Client: The target is the transcription antitermination protein NusB from Staphylococcaceae: MKRHEQRKKAFQLLFQTDKNVVELKEARFYEVYQTETFVKSVVDYYIHNQEKVNDEISRYLTGYTIERISKVERNILRLAVSELQSHGAPVKVVIDEAIKLAKNYGDKDSHRFVNGVLKNFAVQNEG

The starting antibody Fv, with heavy chain (HC) and light chain (LC) each numbered sequentially: VH: EVQLVESGGGLVQPGGSLRLSCAASGYTIGTYNMNWVRQAPGKGLEWMGWIFEPPELWIYADSVKGRFTFSLDTSKSTAYLQMNSLRAEDTAVYYCARQSHGDELEYWGQGTLVTVSS VL: DIQMTQSPSSLSASVGDRVTITCKASQNIGIGLAWYQQKPGKAPKALIYSADFLQSGVPYRFSGSGSGTDFTLTISSLQPEDFATYYCQQSYNHSYTFGQGTKVEIK

Predicted complex (target, then binder):
Amino acid sequence: MKRHEQRKKAFQLLFQTDKNVVELKEARFYEVYQTETFVKSVVDYYIHNQEKVNDEISRYLTGYTIERISKVERNILRLAVSELQSHGAPVKVVIDEAIKLAKNYGDKDSHRFVNGVLKNFAVQNEG
Amino acid sequence: EVQLVESGGGLVQPGGSLRLSCAASGYTIGTYNMNWVRQAPGKGLEWMGWIFEPPELWIYADSVKGRFTFSLDTSKSTAYLQMNSLRAEDTAVYYCARQSHGDELEYWGQGTLVTVSS
Amino acid sequence: DIQMTQSPSSLSASVGDRVTITCKASQNIGIGLAWYQQKPGKAPKALIYSADFLQSGVPYRFSGSGSGTDFTLTISSLQPEDFATYYCQQSYNHSYTFGQGTKVEIK
């Protein structure tokens, strides 16, 4: 499975399991979580670090809480931040892939929003 | 302007099947979750589930899981609700409703009545 | 499932009255709550999302408040067109749940 498809599946798993409405083992595409190491590691990172990941995102949400942004946008951000923190992926690659997801699944402006939040992680990485 | 129009309701016998349509205009269908909500006569609102086609995701409420199927036809800008193995307790007005950024059901159709009776 | 309980089930009020409807969740849902108005024979209309954000085109006499488990819809000065049934709905998770409704009748 190519890496961009792995990111899509990780997003799909995070979206379904958001707020624990669908248990991970009952989620559509759970078999991909079981077989694709990248998918498993990113999803597991988020599950075990939810508070940390959401706090990191919330720092850059001017005038908003993470609960007030769309489910598509917050779960793309959670995927992106979890990949950055679990795999040390290049911020540029993570941002480009997050923009692709936002264009495919989000609102017309979602990609601008996601980019605006994630670019702050590039500044942190230089510190 | 976003508009949703349901159709396909009617009288059906127990055990029967019926397909409802939800014609959408004013936005690209599938870019937001499409929800189905029903209301039995004189009763409250019951959420039935949603479909979100581009990422191929859906959730069904337990009351309809296994009997009902959601689908979209993007070329016709129409959502469908396929209902099988209908029961008297499925008698209700059926609404489609588009989910918004705040996760509320912002846009609703007018509803279509399904009556399941012998 | 997250249970949503509304109070009261019905109320009667006069034009100009302040009306308060409450909604209680069976678990903490943060601000993931919406309010709907439904008139007889009509589809529901969204009034409020995220507990306190007024939907576009909804009159300012409507307001929402609360977080966690306890939420309130307030109509500051009841108008004749506000005669309807009101529903809360948790939007916290993907498995939405409606309250049982509150019927507002004009005296």

Consultant: All structures and outcomes here are model predictions, untested by experiment.

Client: Step 1 pairs LC Ser91His with LC Asn93Ser in CDR-L3. Ser91 grazes the target's Lys71, while Asn93 rests against its Val21 and makes a backbone hydrogen bond to Lys71. How does predicted binding shift, if at all?

Consultant: It shifts downward, so the starting design remains the incumbent, our best so far. The model cannot place the variant reliably, leaving no new contacts to explain the drop.

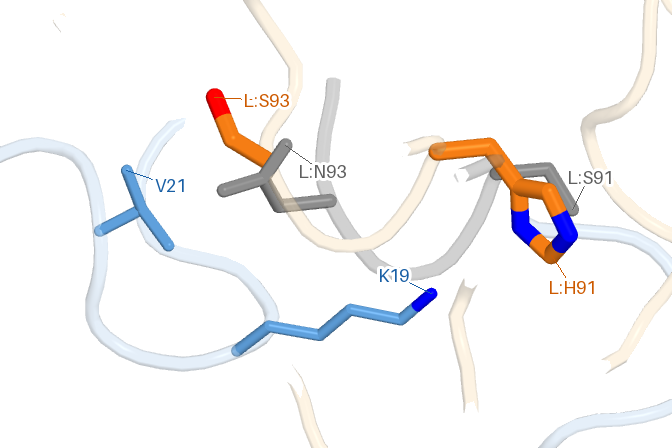
LC Ser91His and LC Asn93Ser near target Lys19 and Val21, with old side chains gray, new ones orange and target residues blue. Here and below, any dashes link polar atoms that lie close in one sampled model; a bond that most other predictions lack is treated as absent in the text.

Client: Step 2 is HC Pro54Ala with LC Tyr96Thr. The CDR-H2 proline lies against target Tyr105, and the CDR-L3 tyrosine hydrogen-bonds to target Lys71. Does the modelled complex tighten or loosen?

Consultant: It loosens, with no dependable pose. Alanine may relax a loop that proline holds rigid, and threonine may fall short of the lysine, but either mutation could be responsible.

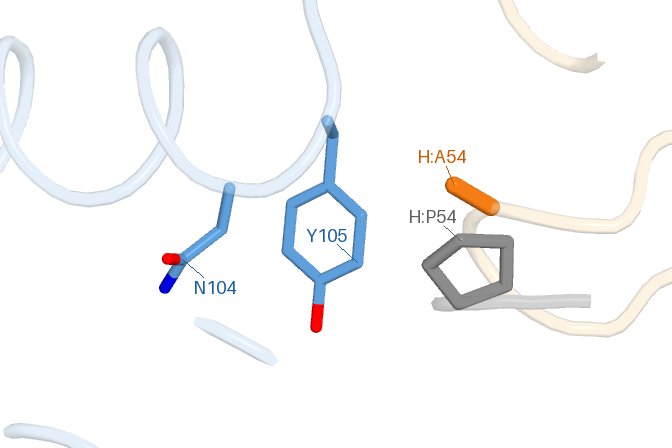
HC Pro54Ala beside target Asn104 and Tyr105.

Client: In step 3, HC Ile59Val changes a CDR-H2 residue touching target Val22, and LC Ser91Asn changes the serine that skims target Lys71. Is predicted affinity intact?

Consultant: No, it drops, and the binding mode is uncertain. Valine is a carbon shorter and might weaken the hydrophobic contact, though the asparagine could matter too.

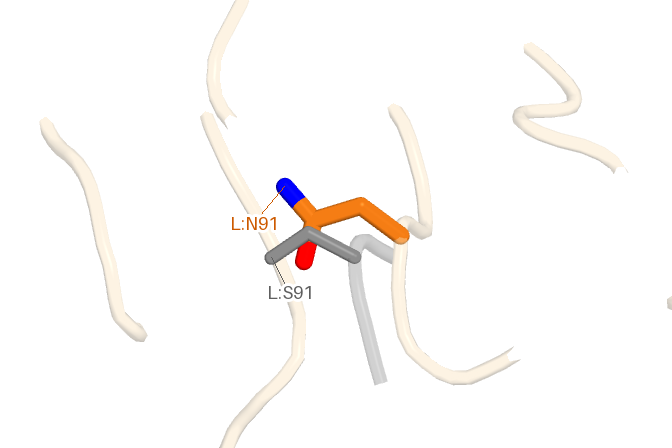
LC Ser91Asn, with no target residue near enough to draw.

Client: Step 4 combines HC His101Tyr and LC Ile31Ser. The CDR-H3 histidine sits against target Ser70 and Asp107, the CDR-L1 isoleucine against target Arg68. Which way does computed binding move?

Consultant: Downward, and no convincing pose emerges. Tyrosine may be too bulky between those target loops, or serine may offer too little surface to the arginine's long side chain.

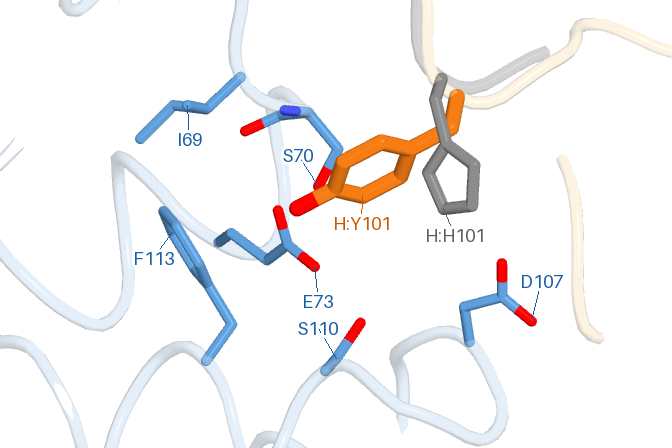
HC His101Tyr laid onto the incumbent's pose, among target Ile69, Ser70, Glu73, Asp107, Ser110 and Phe113.

Client: Step 5 brings HC Asp103His and LC Asp52Ser. Asp103 in CDR-H3 leans on target Lys71, and Asp52 in CDR-L2 forms a salt bridge with target Arg68. Is the modelled complex tighter or looser?

Consultant: Looser, without a trustworthy structure. Both mutations remove negative charge facing a basic stretch of NusB. That could contribute, but it doesn't show that both aspartates are needed.

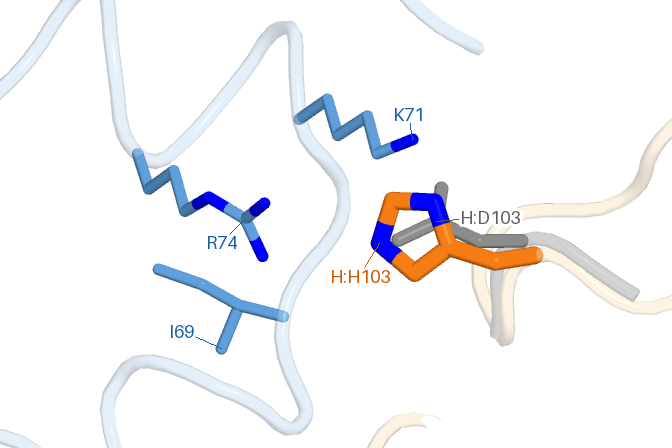
HC Asp103His superimposed on the incumbent's pose, near target Ile69, Lys71 and Arg74.

Client: Step 6 is LC Phe53Tyr with LC Tyr92Phe. The CDR-L2 phenylalanine contacts target Arg68, and the CDR-L3 tyrosine contacts target Lys19. Does expected affinity hold?

Consultant: No, it falls, and the placement is unresolved. One ring gains a hydroxyl and the other loses one; the contacts don't reveal why that hurts.

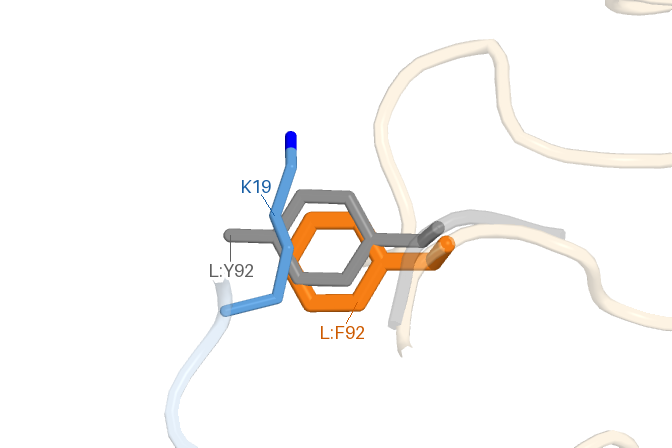
LC Tyr92Phe next to target Lys19.

Client: Step 7 joins LC Phe53Leu to LC Ser91His. Again, Phe53 lies against target Arg68 and Ser91 only brushes target Lys71. How does predicted binding respond?

Consultant: It shifts sharply upward, and this variant becomes the incumbent. Leu53 still meets the arginine and His91 still just brushes the lysine, so the contacts don't explain the gain. Since the same histidine appears in step 1, its partner mutation seems to matter, though leucine is never tested alone.

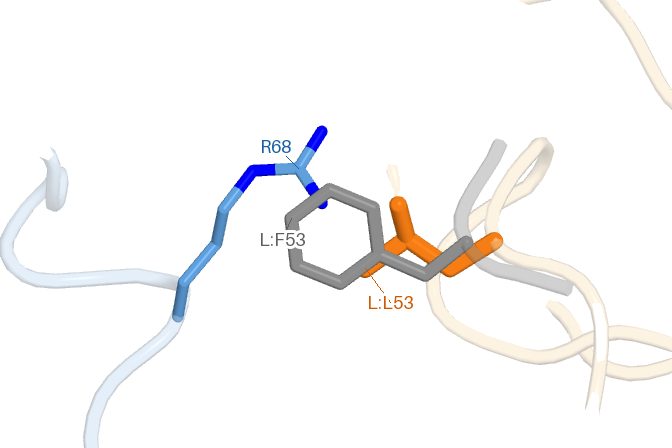
LC Phe53Leu against target Arg68.

Client: Step 8 applies HC Glu56Tyr and LC Asp52Glu to the new incumbent. Glu56 in CDR-H2 holds target Arg28 through a salt bridge and a backbone hydrogen bond, while Asp52 pairs with target Arg68. Does the computed complex tighten or loosen?

Consultant: It loosens greatly and has no reliable pose. Tyrosine puts an uncharged ring beside Arg28, and glutamate keeps the charge at LC 52 but extends it. Either might fit poorly.

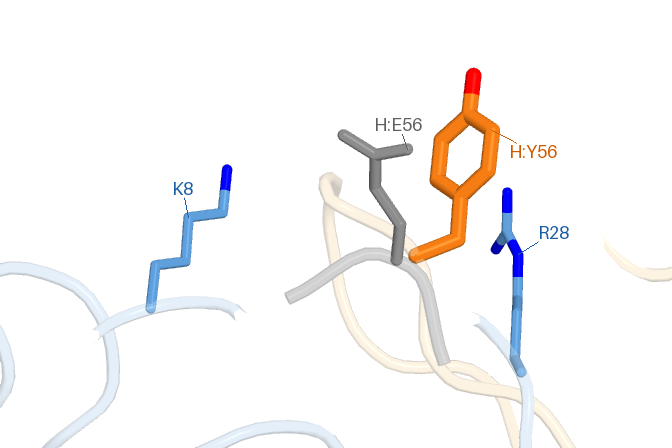
HC Glu56Tyr overlaid on the incumbent's pose, near target Lys8 and Arg28.

Client: Step 9 is HC Trp58Gln with LC Asn93Met. The CDR-H2 tryptophan packs against target Arg28; the asparagine touches target Val21 and bonds through its backbone to target Lys71. Is modelled affinity preserved?

Consultant: No, it drops steeply, with no settled pose. Tryptophan gives arginine a broad aromatic face that glutamine cannot, which is a plausible cost. The longer, nonpolar methionine may contribute as well.

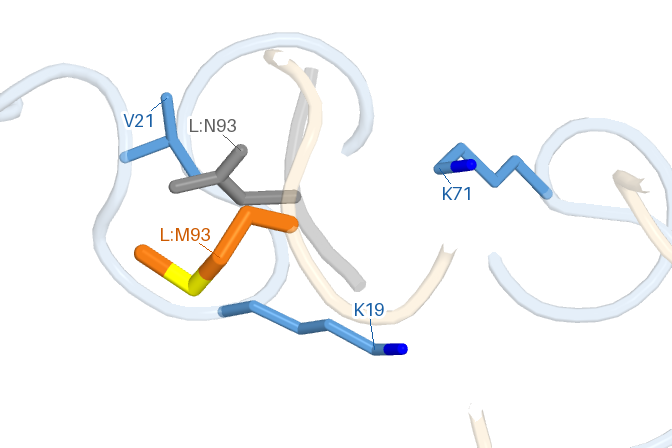
LC Asn93Met near target Lys19, Val21 and Lys71.

Client: Step 10 makes HC Pro54Met and HC Glu56Asp, where the proline meets target Tyr105 and the glutamate has its salt bridge and backbone bond to target Arg28. Where does predicted binding go?

Consultant: Far downward, and the model finds no convincing placement. Aspartate keeps the charge with less reach, while methionine gives up proline's rigidity. Together with step 2, this hints that the proline shapes CDR-H2.

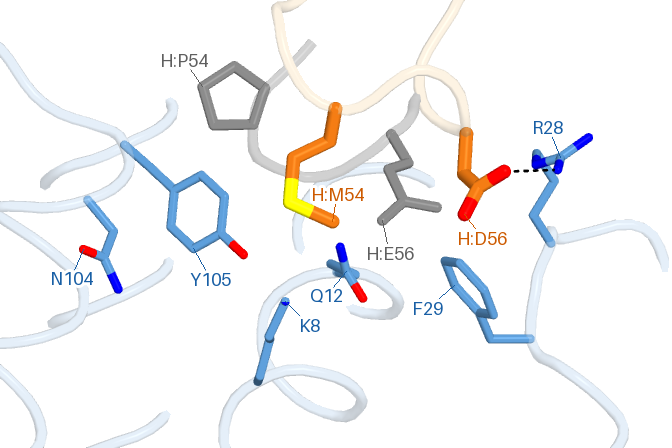
HC Pro54Met and HC Glu56Asp amid target Lys8, Gln12, Arg28, Phe29, Asn104 and Tyr105.

Client: Step 11 pairs HC Asp103Glu with LC Asn93Glu. Asp103 rests on target Lys71, and Asn93 has its target Val21 contact and backbone bond to Lys71. Does this tighten or loosen the modelled complex?

Consultant: It loosens it considerably, leaving the pose in doubt. Extra negative charge near a lysine is apparently not enough; the longer side chains may put it in unsuitable places.

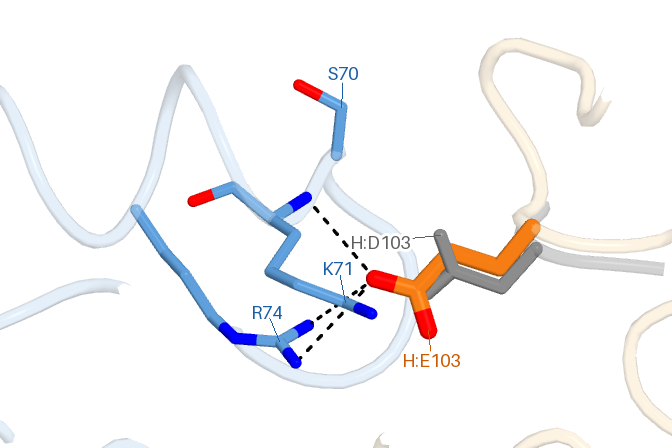
HC Asp103Glu near target Ser70, Lys71 and Arg74.

Client: Step 12 is HC Pro55Leu with LC Asp52Asn. This CDR-H2 proline touches target Tyr105 and makes a backbone hydrogen bond to target Gln12. The aspartate has its salt bridge to target Arg68. Is predicted affinity left intact?

Consultant: No, it actually increases, giving a new incumbent. Leu55 keeps the backbone bond and nestles against target Phe11, Gln12, Phe15 and Tyr105, whereas Asn52 has no stable contact. Leucine's fuller coverage of that aromatic patch probably helps, though the mutations aren't separated.

Elsewhere, HC Asp103 trades target Lys71 for a salt bridge with target Arg74, and HC Thr31 meets target Gly106. HC Glu56 loses its salt bridge, and HC His101 loses a hydrogen bond to target Glu73. So the salt bridges at HC 56 and LC 52 both look dispensable here.

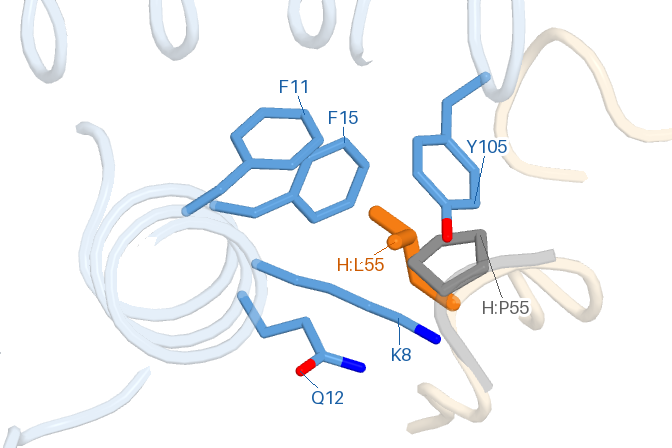
HC Pro55Leu among target Lys8, Phe11, Gln12, Phe15 and Tyr105.

Client: Step 13 combines HC Asn33Ala and LC Asn93Ser. Asn33 in CDR-H1 grazes target Phe15 and Lys71, and Asn93 now only skims target Lys19 and Val21. Does computed binding shift?

Consultant: It shifts upward, and both mutations join the incumbent. Ala33 makes no lasting contact, but Ser93 hydrogen-bonds to target Glu23. LC His91 and LC His94 gain backbone bonds to target Lys19 and Glu23 respectively, and HC Leu57 reaches target Phe29.

The smaller side chains may let the loops settle differently, with serine's hydroxyl suiting the carboxylate. The same serine accompanies a loss in step 1, so any benefit probably depends on its surroundings.

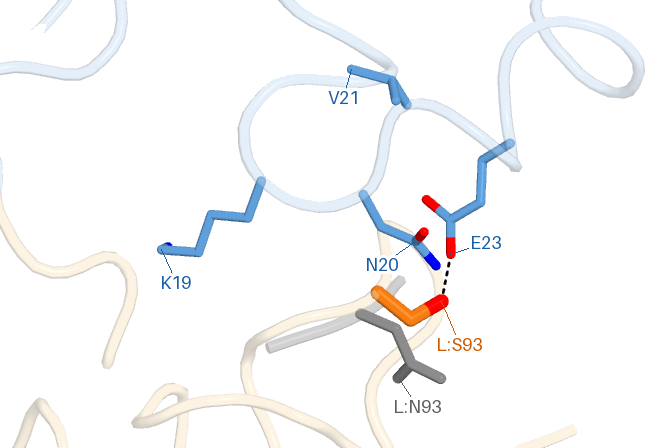
LC Asn93Ser beside target Lys19, Asn20, Val21 and Glu23.

Client: Step 14 is HC Glu56Asp with HC His101Asn. Glu56 retains its backbone bond to target Arg28. His101 lies against target Ser70, hydrogen-bonds to that residue's backbone, and uses its own backbone to bond with target Arg74. Is the modelled complex tighter or looser?

Consultant: Neither; it is about the same, so the incumbent stays. Asp56 keeps the backbone bond. Asn101 keeps the Arg74 bond, hydrogen-bonds to the backbone of target Arg68, and lies along target Arg68, Ile69 and Ser70. A compact polar residue seems sufficient there. The tolerated aspartate also points toward Pro54Met in step 10, although the background differs.

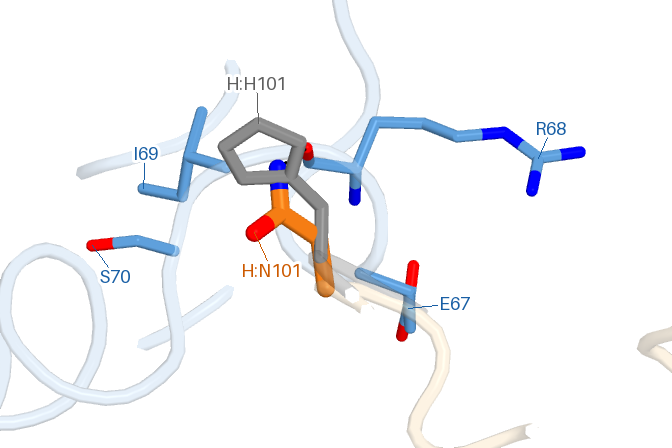
HC His101Asn alongside target Glu67, Arg68, Ile69 and Ser70.

Client: Which design is best overall?

Consultant: The one from step 13, predicted to bind far better than the start and with a confidently modelled interface. It carries HC Asn33Ala and Pro55Leu, plus LC Asp52Asn, Phe53Leu, Ser91His and Asn93Ser: VH: EVQLVESGGGLVQPGGSLRLSCAASGYTIGTYAMNWVRQAPGKGLEWMGWIFEPLELWIYADSVKGRFTFSLDTSKSTAYLQMNSLRAEDTAVYYCARQSHGDELEYWGQGTLVTVSS VL: DIQMTQSPSSLSASVGDRVTITCKASQNIGIGLAWYQQKPGKAPKALIYSANLLQSGVPYRFSGSGSGTDFTLTISSLQPEDFATYYCQQHYSHSYTFGQGTKVEIK

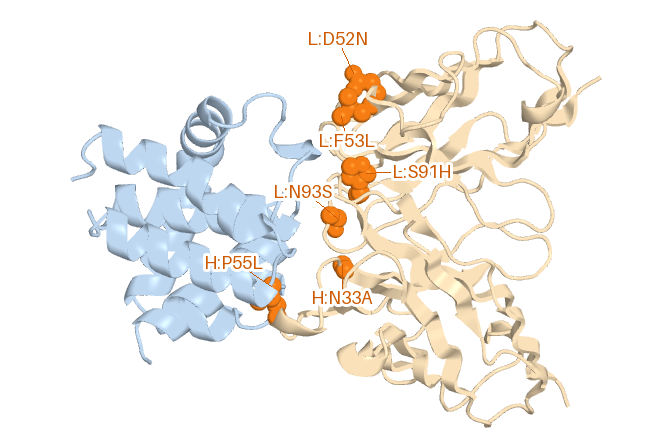
The whole final complex, target pale blue and binder pale orange, with side chains that differ from the start as orange spheres.

Client: What does this target want from a binder?

Consultant: The predictions favor hydrophobic coverage of target Phe11, Phe15 and Tyr105 by HC Trp50, Phe52, Pro54, Leu55 and Leu57. Beside that patch, target Arg28 takes an aromatic side chain at HC 58 and a backbone bond from HC 56, where either acidic residue serves.

The rest is largely polar. HC Tyr32 bonds to target Asp107, histidine or asparagine suits HC 101, and HC Asp103 pairs with target Lys19 and Arg74, despite the like charge of target Asp18 nearby. LC His91, Tyr92, Ser93 and His94 supply hydrogen bonds along target Lys19, Asn20, Glu23 and Glu26. The models also favor leucine at LC 53 and small residues at HC 33 and LC 93, while the original salt bridge to target Arg68 can go.

They argue against replacing HC Pro54, Trp58 or Asp103, putting tyrosine at HC 56 or 101, and lengthening LC 93. Because every mutation comes paired with another, these are leanings rather than rules for single positions.